# Fitting a minibinder to a nuclear transport factor 2 family protein

How do you grip a surface that is greasy, charged and edged with exposed backbone all at once? This site, on a nuclear transport factor 2 family protein from Actinomycetes, mixes methionines, valines and prolines with arginines, glutamates and glycine-rich loops. A binder has to cover the nonpolar parts without stranding polar groups that give up their water.

The target sequence: MTPAQIVTDFYTALAARDPDRIRELADLGFAEGISAQLPASLPYGGEVSGQRRLSKMFQAMARGGAELGPRDLRLTSVIDGGETVAARMRFDYARPDGVIASSAVEVWSFRDGRATRIEAYYDDTAALVAE

The starting minibinder, 79 residues long: SEEELEELILTEETVKEMLEELKRNFPGAGKDFEKAIKKLEKDGDYTVSAIVKAFREENPHYGLNRPFIYWLIADFLSQ

Co-folded model of the target and the binder:
């Protein structure tokens, strides 16, 4: 699978809430030392390293319900830079006081056909964590 | 498993250690767990299920789903 195909299938699996497919994609497409950074202000924000840790983390994210937080993830485009792939997406962010339309760009870095880093950039994290 | 984890009782010392690691690695979650733990001090009930319930009550605005919250706790305890 190409880097762009791995990225496309990953977000397709997340949107389908398919944790088994996430595990398969991590097994074939994550480097052992992969790291991911998500926006620090979010409850799931921070940095995690390790292929198995990230695989399990993303499986847990895929498995969850849509009661609160990101739902209806829609991959809008994939920018194929070879060993750097950017995924653009939209989603609805559910809060107790309503739903906020949100978007992100997530940048994947690859080496030797395996992802070494994922960096998540959200449109407006302040709106998501406001009290 | 999530069911086995729910009934686990954590010591106050373990809860403090978990909170410090969460604050380093997941600043948002660490801040929110701190609020939840302070709420539980009155009851003294540090079961994992009580911690998760308090966390969700304090942080309804965040996109954490129930499986992810359990993953955070399980990941800490496996270290």
């Amino acid at each position: 699978m190409t880097p762009a195909q791995i990225v496309t299938d990953f977000y397709t699996a997340l949107a389908a809430r398919d944790p088994d497919r996430i595990r398969e994609l991590a097994d074939l497409g994550f480097a052992e030392g992969i790291s991911a950074q998500l926006p620090a202000s979010l409850p799931y924000g921070g940095e995690v390293s390790g292929q198995r840790r990230l695989s399990k983390m993303f499986q847990a994210m895929a498995r969850g319900g849509a009661e609160l937080g990101p739902r209806d993830l829609r991959l809008t485009s994939v920018i194929d830079g070879g060993e750097t792939v950017a995924a653009r997406m939209r989603f609805d962010y559910a809060r107790p006081d309503g739903v906020i339309a949100s978007s992100a760009v997530e940048v994947w870095s690859f080496r030797d056909g395996r992802a070494t880093r994922i960096e998540a950039y959200y449109d407006d994290t302040a709106a998501l964590v406001a009290e | 498993s999530e069911e086995e984890l729910e009934e686990l009782i954590l010591t106050e010392e373990t809860v403090k250690e978990m909170l410090e690691e969460l604050k380093r690695n997941f600043p948002g979650a660490g801040k929110d767990f701190e609020k939840a733990i302070k709420k539980l001090e009155k009851d003294g009930d540090y079961t994992v299920s009580a911690i998760v319930k308090a966390f969700r009550e304090e942080n309804p605005h965040y996109g954490l789903n129930r499986p992810f919250i359990y993953w955070l706790i399980a990941d800490f305890l496996s270290q």

Every structure and outcome here is a computed prediction, not an assay measurement. Each variant makes one substitution in the binder and is compared with the baseline, the best design so far.

## Glutamine 79 to threonine

Let's begin with glutamine 79 to threonine, which is predicted to hurt binding. Gln79, the binder's last residue, only grazes the target's Arg53. With threonine, the complex has no reliable placement, a change that so marginal a contact does not explain. Glutamine stays.

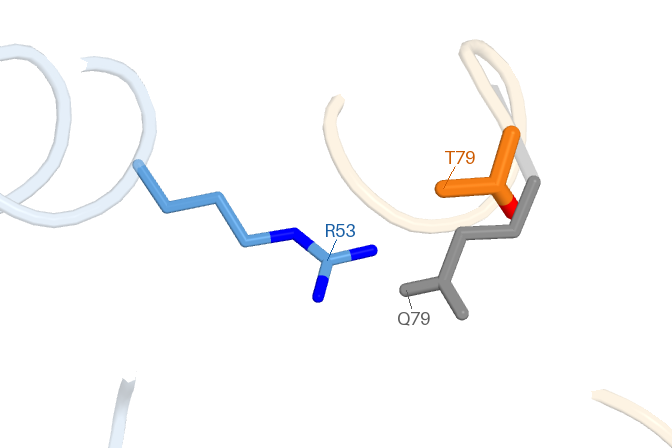
Glutamine 79 to threonine near the target's Arg53, with the old side chain gray, the new one orange and target residues blue. Throughout, dashed lines are the polar contacts of just the one model drawn; a bond that most other predictions lack is treated as absent in the text.

## Glutamine 79 to glutamate

Glutamine 79 to glutamate probably gives a worse binder, according to the model. A negative charge could in principle pair with the target's Arg53, but no dependable arrangement emerges to show it. We keep Gln79.

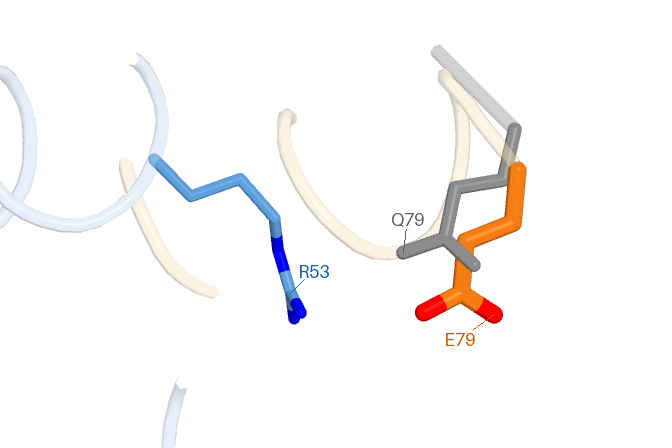
Glutamine 79 to glutamate beside the target's Arg53.

## Tryptophan 71 to tyrosine

Tryptophan 71 to tyrosine: a worse predicted binder. From the binder's fifth helix, Trp71 rests against the target's Val48, Lys56, Met57 and Ala60. Tyrosine leaves the docking uncertain, perhaps because its hydroxyl is poorly accommodated on this largely nonpolar patch. The baseline stands.

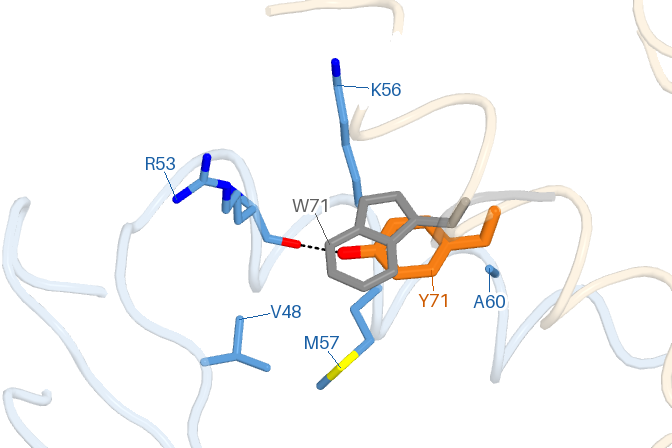
Tryptophan 71 to tyrosine among the target's Val48, Lys56, Met57 and Ala60.

## Tryptophan 71 to phenylalanine

Consider tryptophan 71 to phenylalanine, which is predicted to help binding. The smaller ring keeps the target's Lys56 and Met57, though it gives up Val48 and Ala60 in this model. Since phenylalanine is tyrosine without the hydroxyl, the patch seems to prefer a compact, wholly nonpolar ring. Phe71 joins the baseline.

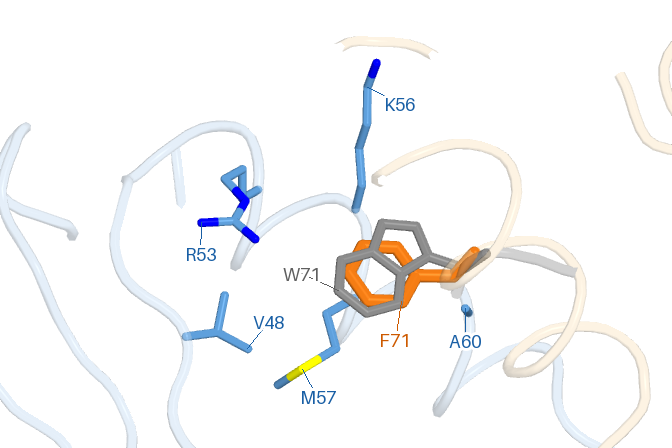
Tryptophan 71 to phenylalanine near the target's Val48, Lys56, Met57 and Ala60.

## Tyrosine 62 to threonine

Tyrosine 62 to threonine reads as a probable gain in predicted binding. In the binder loop before the fifth helix, Tyr62 leans on the target's Pro43, whereas threonine just brushes Pro43 and Leu68. Less contact fares better, possibly because a small side chain lets the loop settle. Thr62 is carried forward.

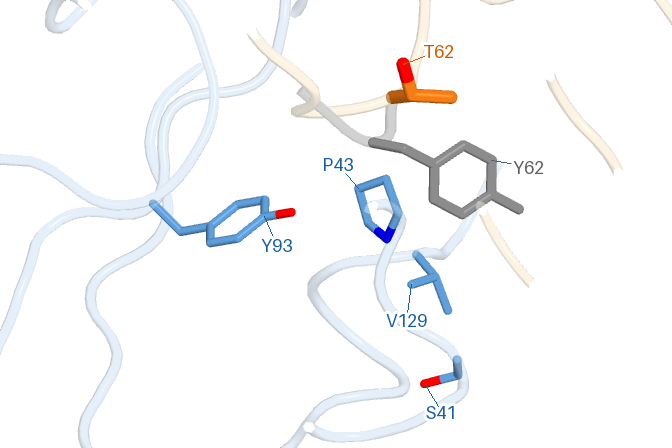
Tyrosine 62 to threonine with the target's Ser41, Pro43, Tyr93 and Val129.

## Phenylalanine 26 to asparagine

Phenylalanine 26 to asparagine: a far worse predicted binder. Phe26 reaches from a binder loop onto the target's Val48 and Met57. A short, polar amide is a poor cover for these greasy side chains, which may be why the model can no longer place the binder with confidence. Phe26 remains.

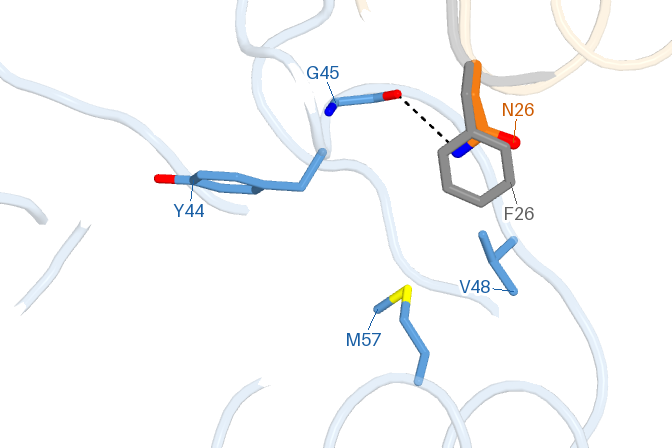
Phenylalanine 26 to asparagine near the target's Tyr44, Val48 and Met57.

## Threonine 47 to serine

Let's talk about threonine 47 to serine, which is expected to help binding. Neither side chain in this binder loop holds a lasting contact with the target. Elsewhere, the binder's Gly28 regains a backbone hydrogen bond to the target's Ala40, present in the starting design. The binder's His61 also hydrogen-bonds through its backbone to the target's Arg95 and settles against Glu131. The effect appears indirect, and Ser47 enters the baseline.

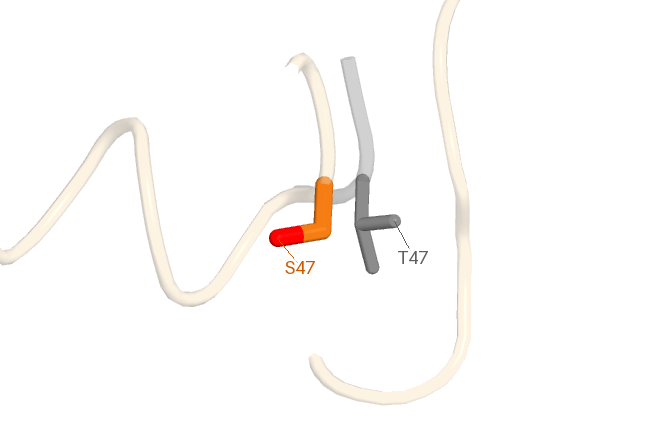
Threonine 47 to serine, with no target residue close enough to draw.

## Phenylalanine 26 to asparagine, with Ser47 in place

On this baseline, phenylalanine 26 to asparagine is again likely a far worse binder in the model. The ring's contacts with the target's Val48 and Met57 give way to an unresolved docking, so Ser47 apparently cannot compensate. We retain phenylalanine.

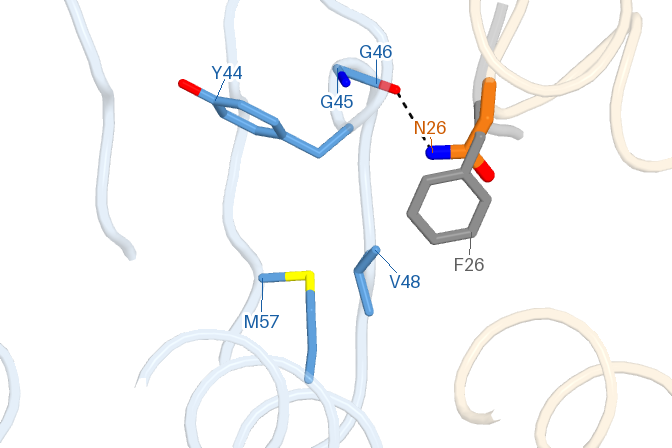
Phenylalanine 26 to asparagine beside the target's Tyr44, Gly46, Val48 and Met57.

## Threonine 62 to phenylalanine

Threonine 62 to phenylalanine: much weaker predicted binding. Thr62 now nestles against the target's Val129, while phenylalanine only skims Leu68. The binder also loses the backbone hydrogen bonds from Gly28 and His61. With both aromatics trailing threonine here, bulk plausibly pushes the loop out of position. Thr62 stays.

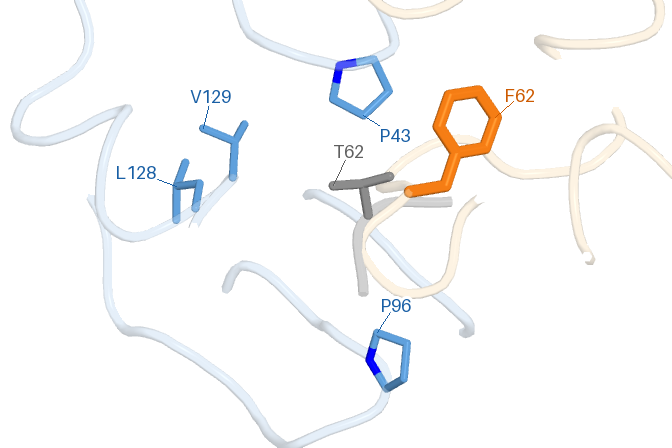
Threonine 62 to phenylalanine near the target's Pro43, Leu128 and Val129.

## Asparagine 65 to lysine

Take asparagine 65 to lysine, which is predicted to hurt binding badly. In the same binder loop, Asn65 lies against the target's Glu67 and hydrogen-bonds to the backbone of Leu68. Lysine keeps that bond but shifts onto the target's Gly64, Gly65 and Ala66. The binder's Gly28 and His61 lose their backbone hydrogen bonds, and His61 leaves the target's Glu131, suggesting that the longer chain unseats the binder. Asn65 is kept.

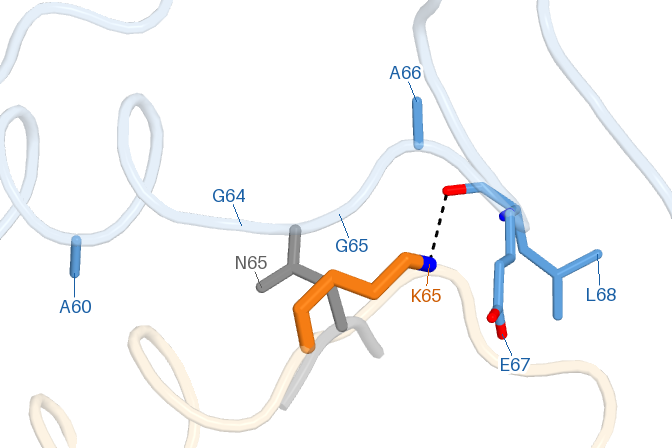
Asparagine 65 to lysine along the target's Gly64, Gly65, Ala66, Glu67 and Leu68.

## Arginine 56 to lysine

Arginine 56 to lysine is probably a step down in computed binding. Arg56, on the binder's fourth helix, forms a salt bridge with the target's Glu67. Lysine has the same charge but makes no stable contact, so arginine's reach and broad guanidinium group may matter. The binder's His61 also trades the target's Arg95 and Glu131 for Pro96. Arginine remains.

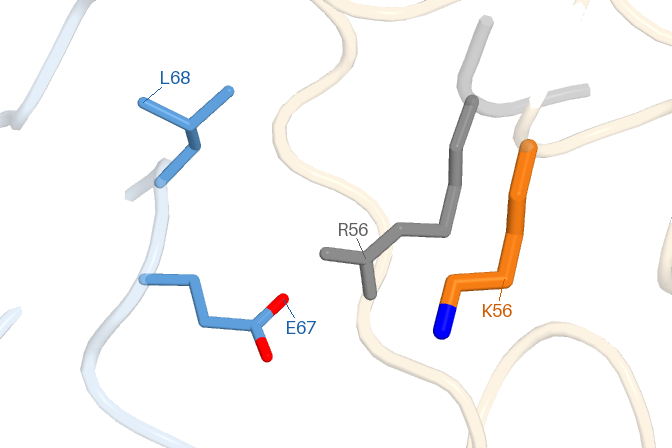
Arginine 56 to lysine opposite the target's Glu67 and Leu68.

## Phenylalanine 26 to tyrosine

Phenylalanine 26 to tyrosine: a far worse binder in the prediction. Phenylalanine covers the target's Val48 and Met57, but tyrosine holds only Val48. Together with the asparagine variants, this suggests that the spot tolerates polar groups poorly, even on an aromatic ring. The baseline is unchanged.

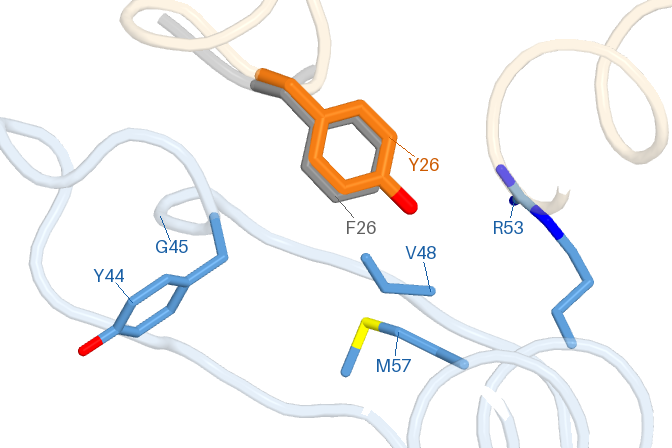
Phenylalanine 26 to tyrosine near the target's Tyr44, Val48 and Met57.

## Arginine 66 to lysine

Let's look at arginine 66 to lysine, which leaves predicted binding about the same. Arg66, in the binder's fifth helix, makes a backbone hydrogen bond to the target's Glu67, while lysine has no persistent contact. That bond seems to contribute little. With nothing gained, Arg66 stays.

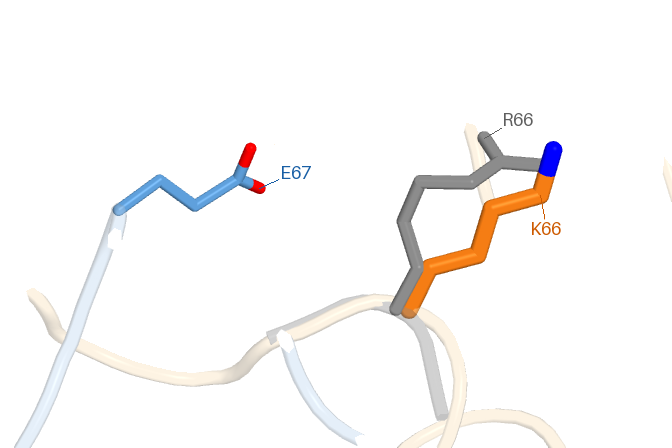
Arginine 66 to lysine beside the target's Glu67.

## Aspartate 32 to lysine

Aspartate 32 to lysine looks like a large loss in modelled binding. Either residue, on the binder's third helix, makes only glancing contact with the target's Pro43. Yet the binder loses backbone hydrogen bonds from Gly28 to the target's Ala40 and from Ala29 to Pro43, along with the Arg56 salt bridge. Reversing the charge may disturb how this helix sits. We keep Asp32.

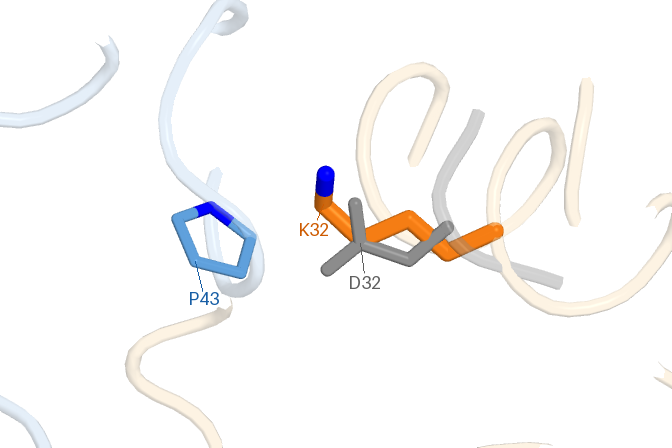
Aspartate 32 to lysine next to the target's Pro43.

## Proline 60 to lysine

Proline 60 to lysine: a worse predicted binder. Pro60 lightly touches the target's Pro96 and Asp97, and lysine similarly grazes Leu68 and Pro96. The binder's neighboring His61 loses contact with the target's Glu131, so proline's rigidity may help hold this loop in shape. Pro60 is retained.

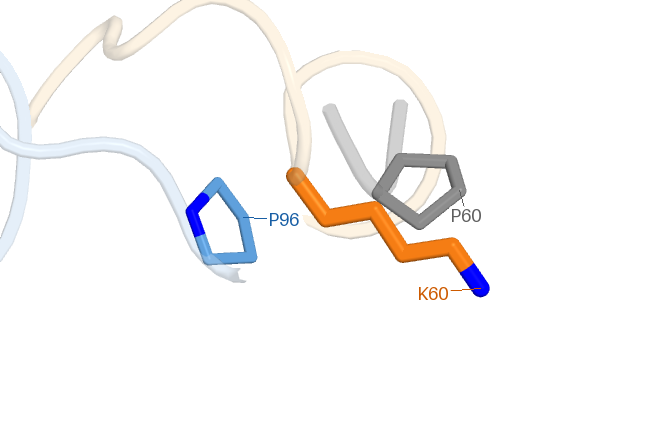
Proline 60 to lysine beside the target's Pro96.

## Proline 67 to isoleucine

Consider proline 67 to isoleucine, which is predicted to hurt binding severely. Near the start of the binder's fifth helix, Pro67 fits against the target's Ala60, Arg63 and Gly64. Isoleucine yields no trustworthy arrangement, perhaps because its branched chain crowds this close approach and lacks proline's backbone constraint. Proline stays.

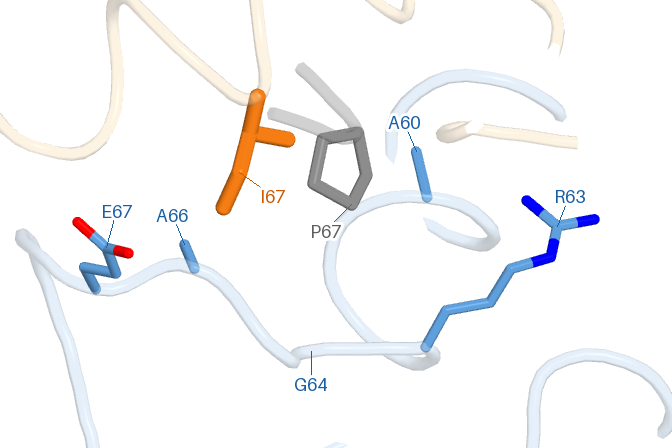
Proline 67 to isoleucine against the target's Ala60, Arg63 and Gly64.

## Lysine 35 to arginine

Lysine 35 to arginine probably makes a better binder, by the model's estimate. From the binder's third helix, both residues form a salt bridge with the target's Glu131. The contacts alone do not explain the gain, though guanidinium offers a carboxylate more hydrogen-bonding options. Arg35 joins the baseline.

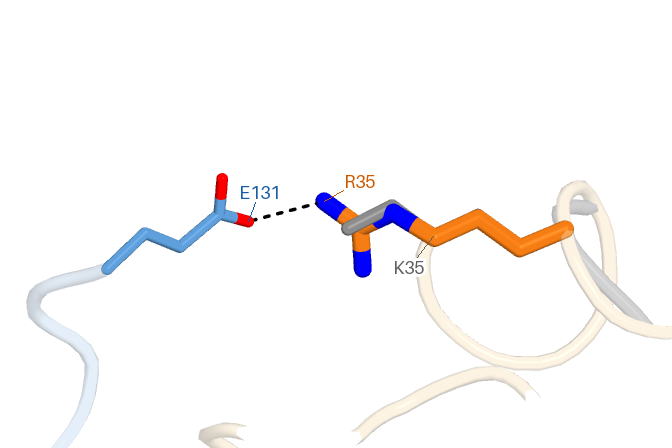
Lysine 35 to arginine with the target's Glu131.

## What this target wants from a binder

The best design carries Arg35, Ser47, Thr62 and Phe71. It is predicted to bind far better than the starting design, with a confidently modelled interface.

The final sequence: SEEELEELILTEETVKEMLEELKRNFPGAGKDFERAIKKLEKDGDYSVSAIVKAFREENPHTGLNRPFIYFLIADFLSQ

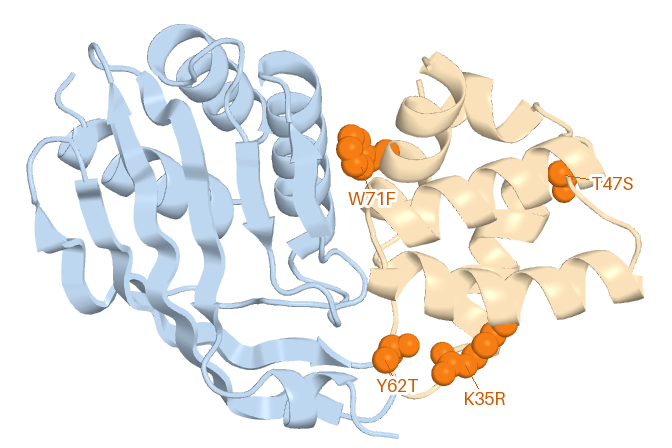
The final complex, with the target pale blue, the binder pale orange and side chains that differ from the start as orange spheres.

The predictions favor a nonpolar center, with the binder's Phe26 and Phe71 around the target's Met57 and Pro67 close against its helix. The binder's Leu64 and Phe68 extend that cover over the target's Tyr44, though neither is varied here.

At the edges, they favor arginine over lysine at binder positions 35 and 56, facing the target's Glu131 and Glu67. The binder's Asp75, also untested, pairs with the target's Arg53. Backbone hydrogen bonds from the binder's Asn25, Gly28, Ala29 and His61 complete the interface, and they appear sensitive to distant substitutions.

The modelled preference in the binder's loops is for compact residues: Ser47, Pro60, Thr62 and Asn65. The predictions argue against polar groups at binder position 26, tyrosine at 71, aromatic bulk at 62, isoleucine at 67, and lysine at 32, 60 or 65. They also favor keeping Gln79, for reasons its faint contact does not reveal.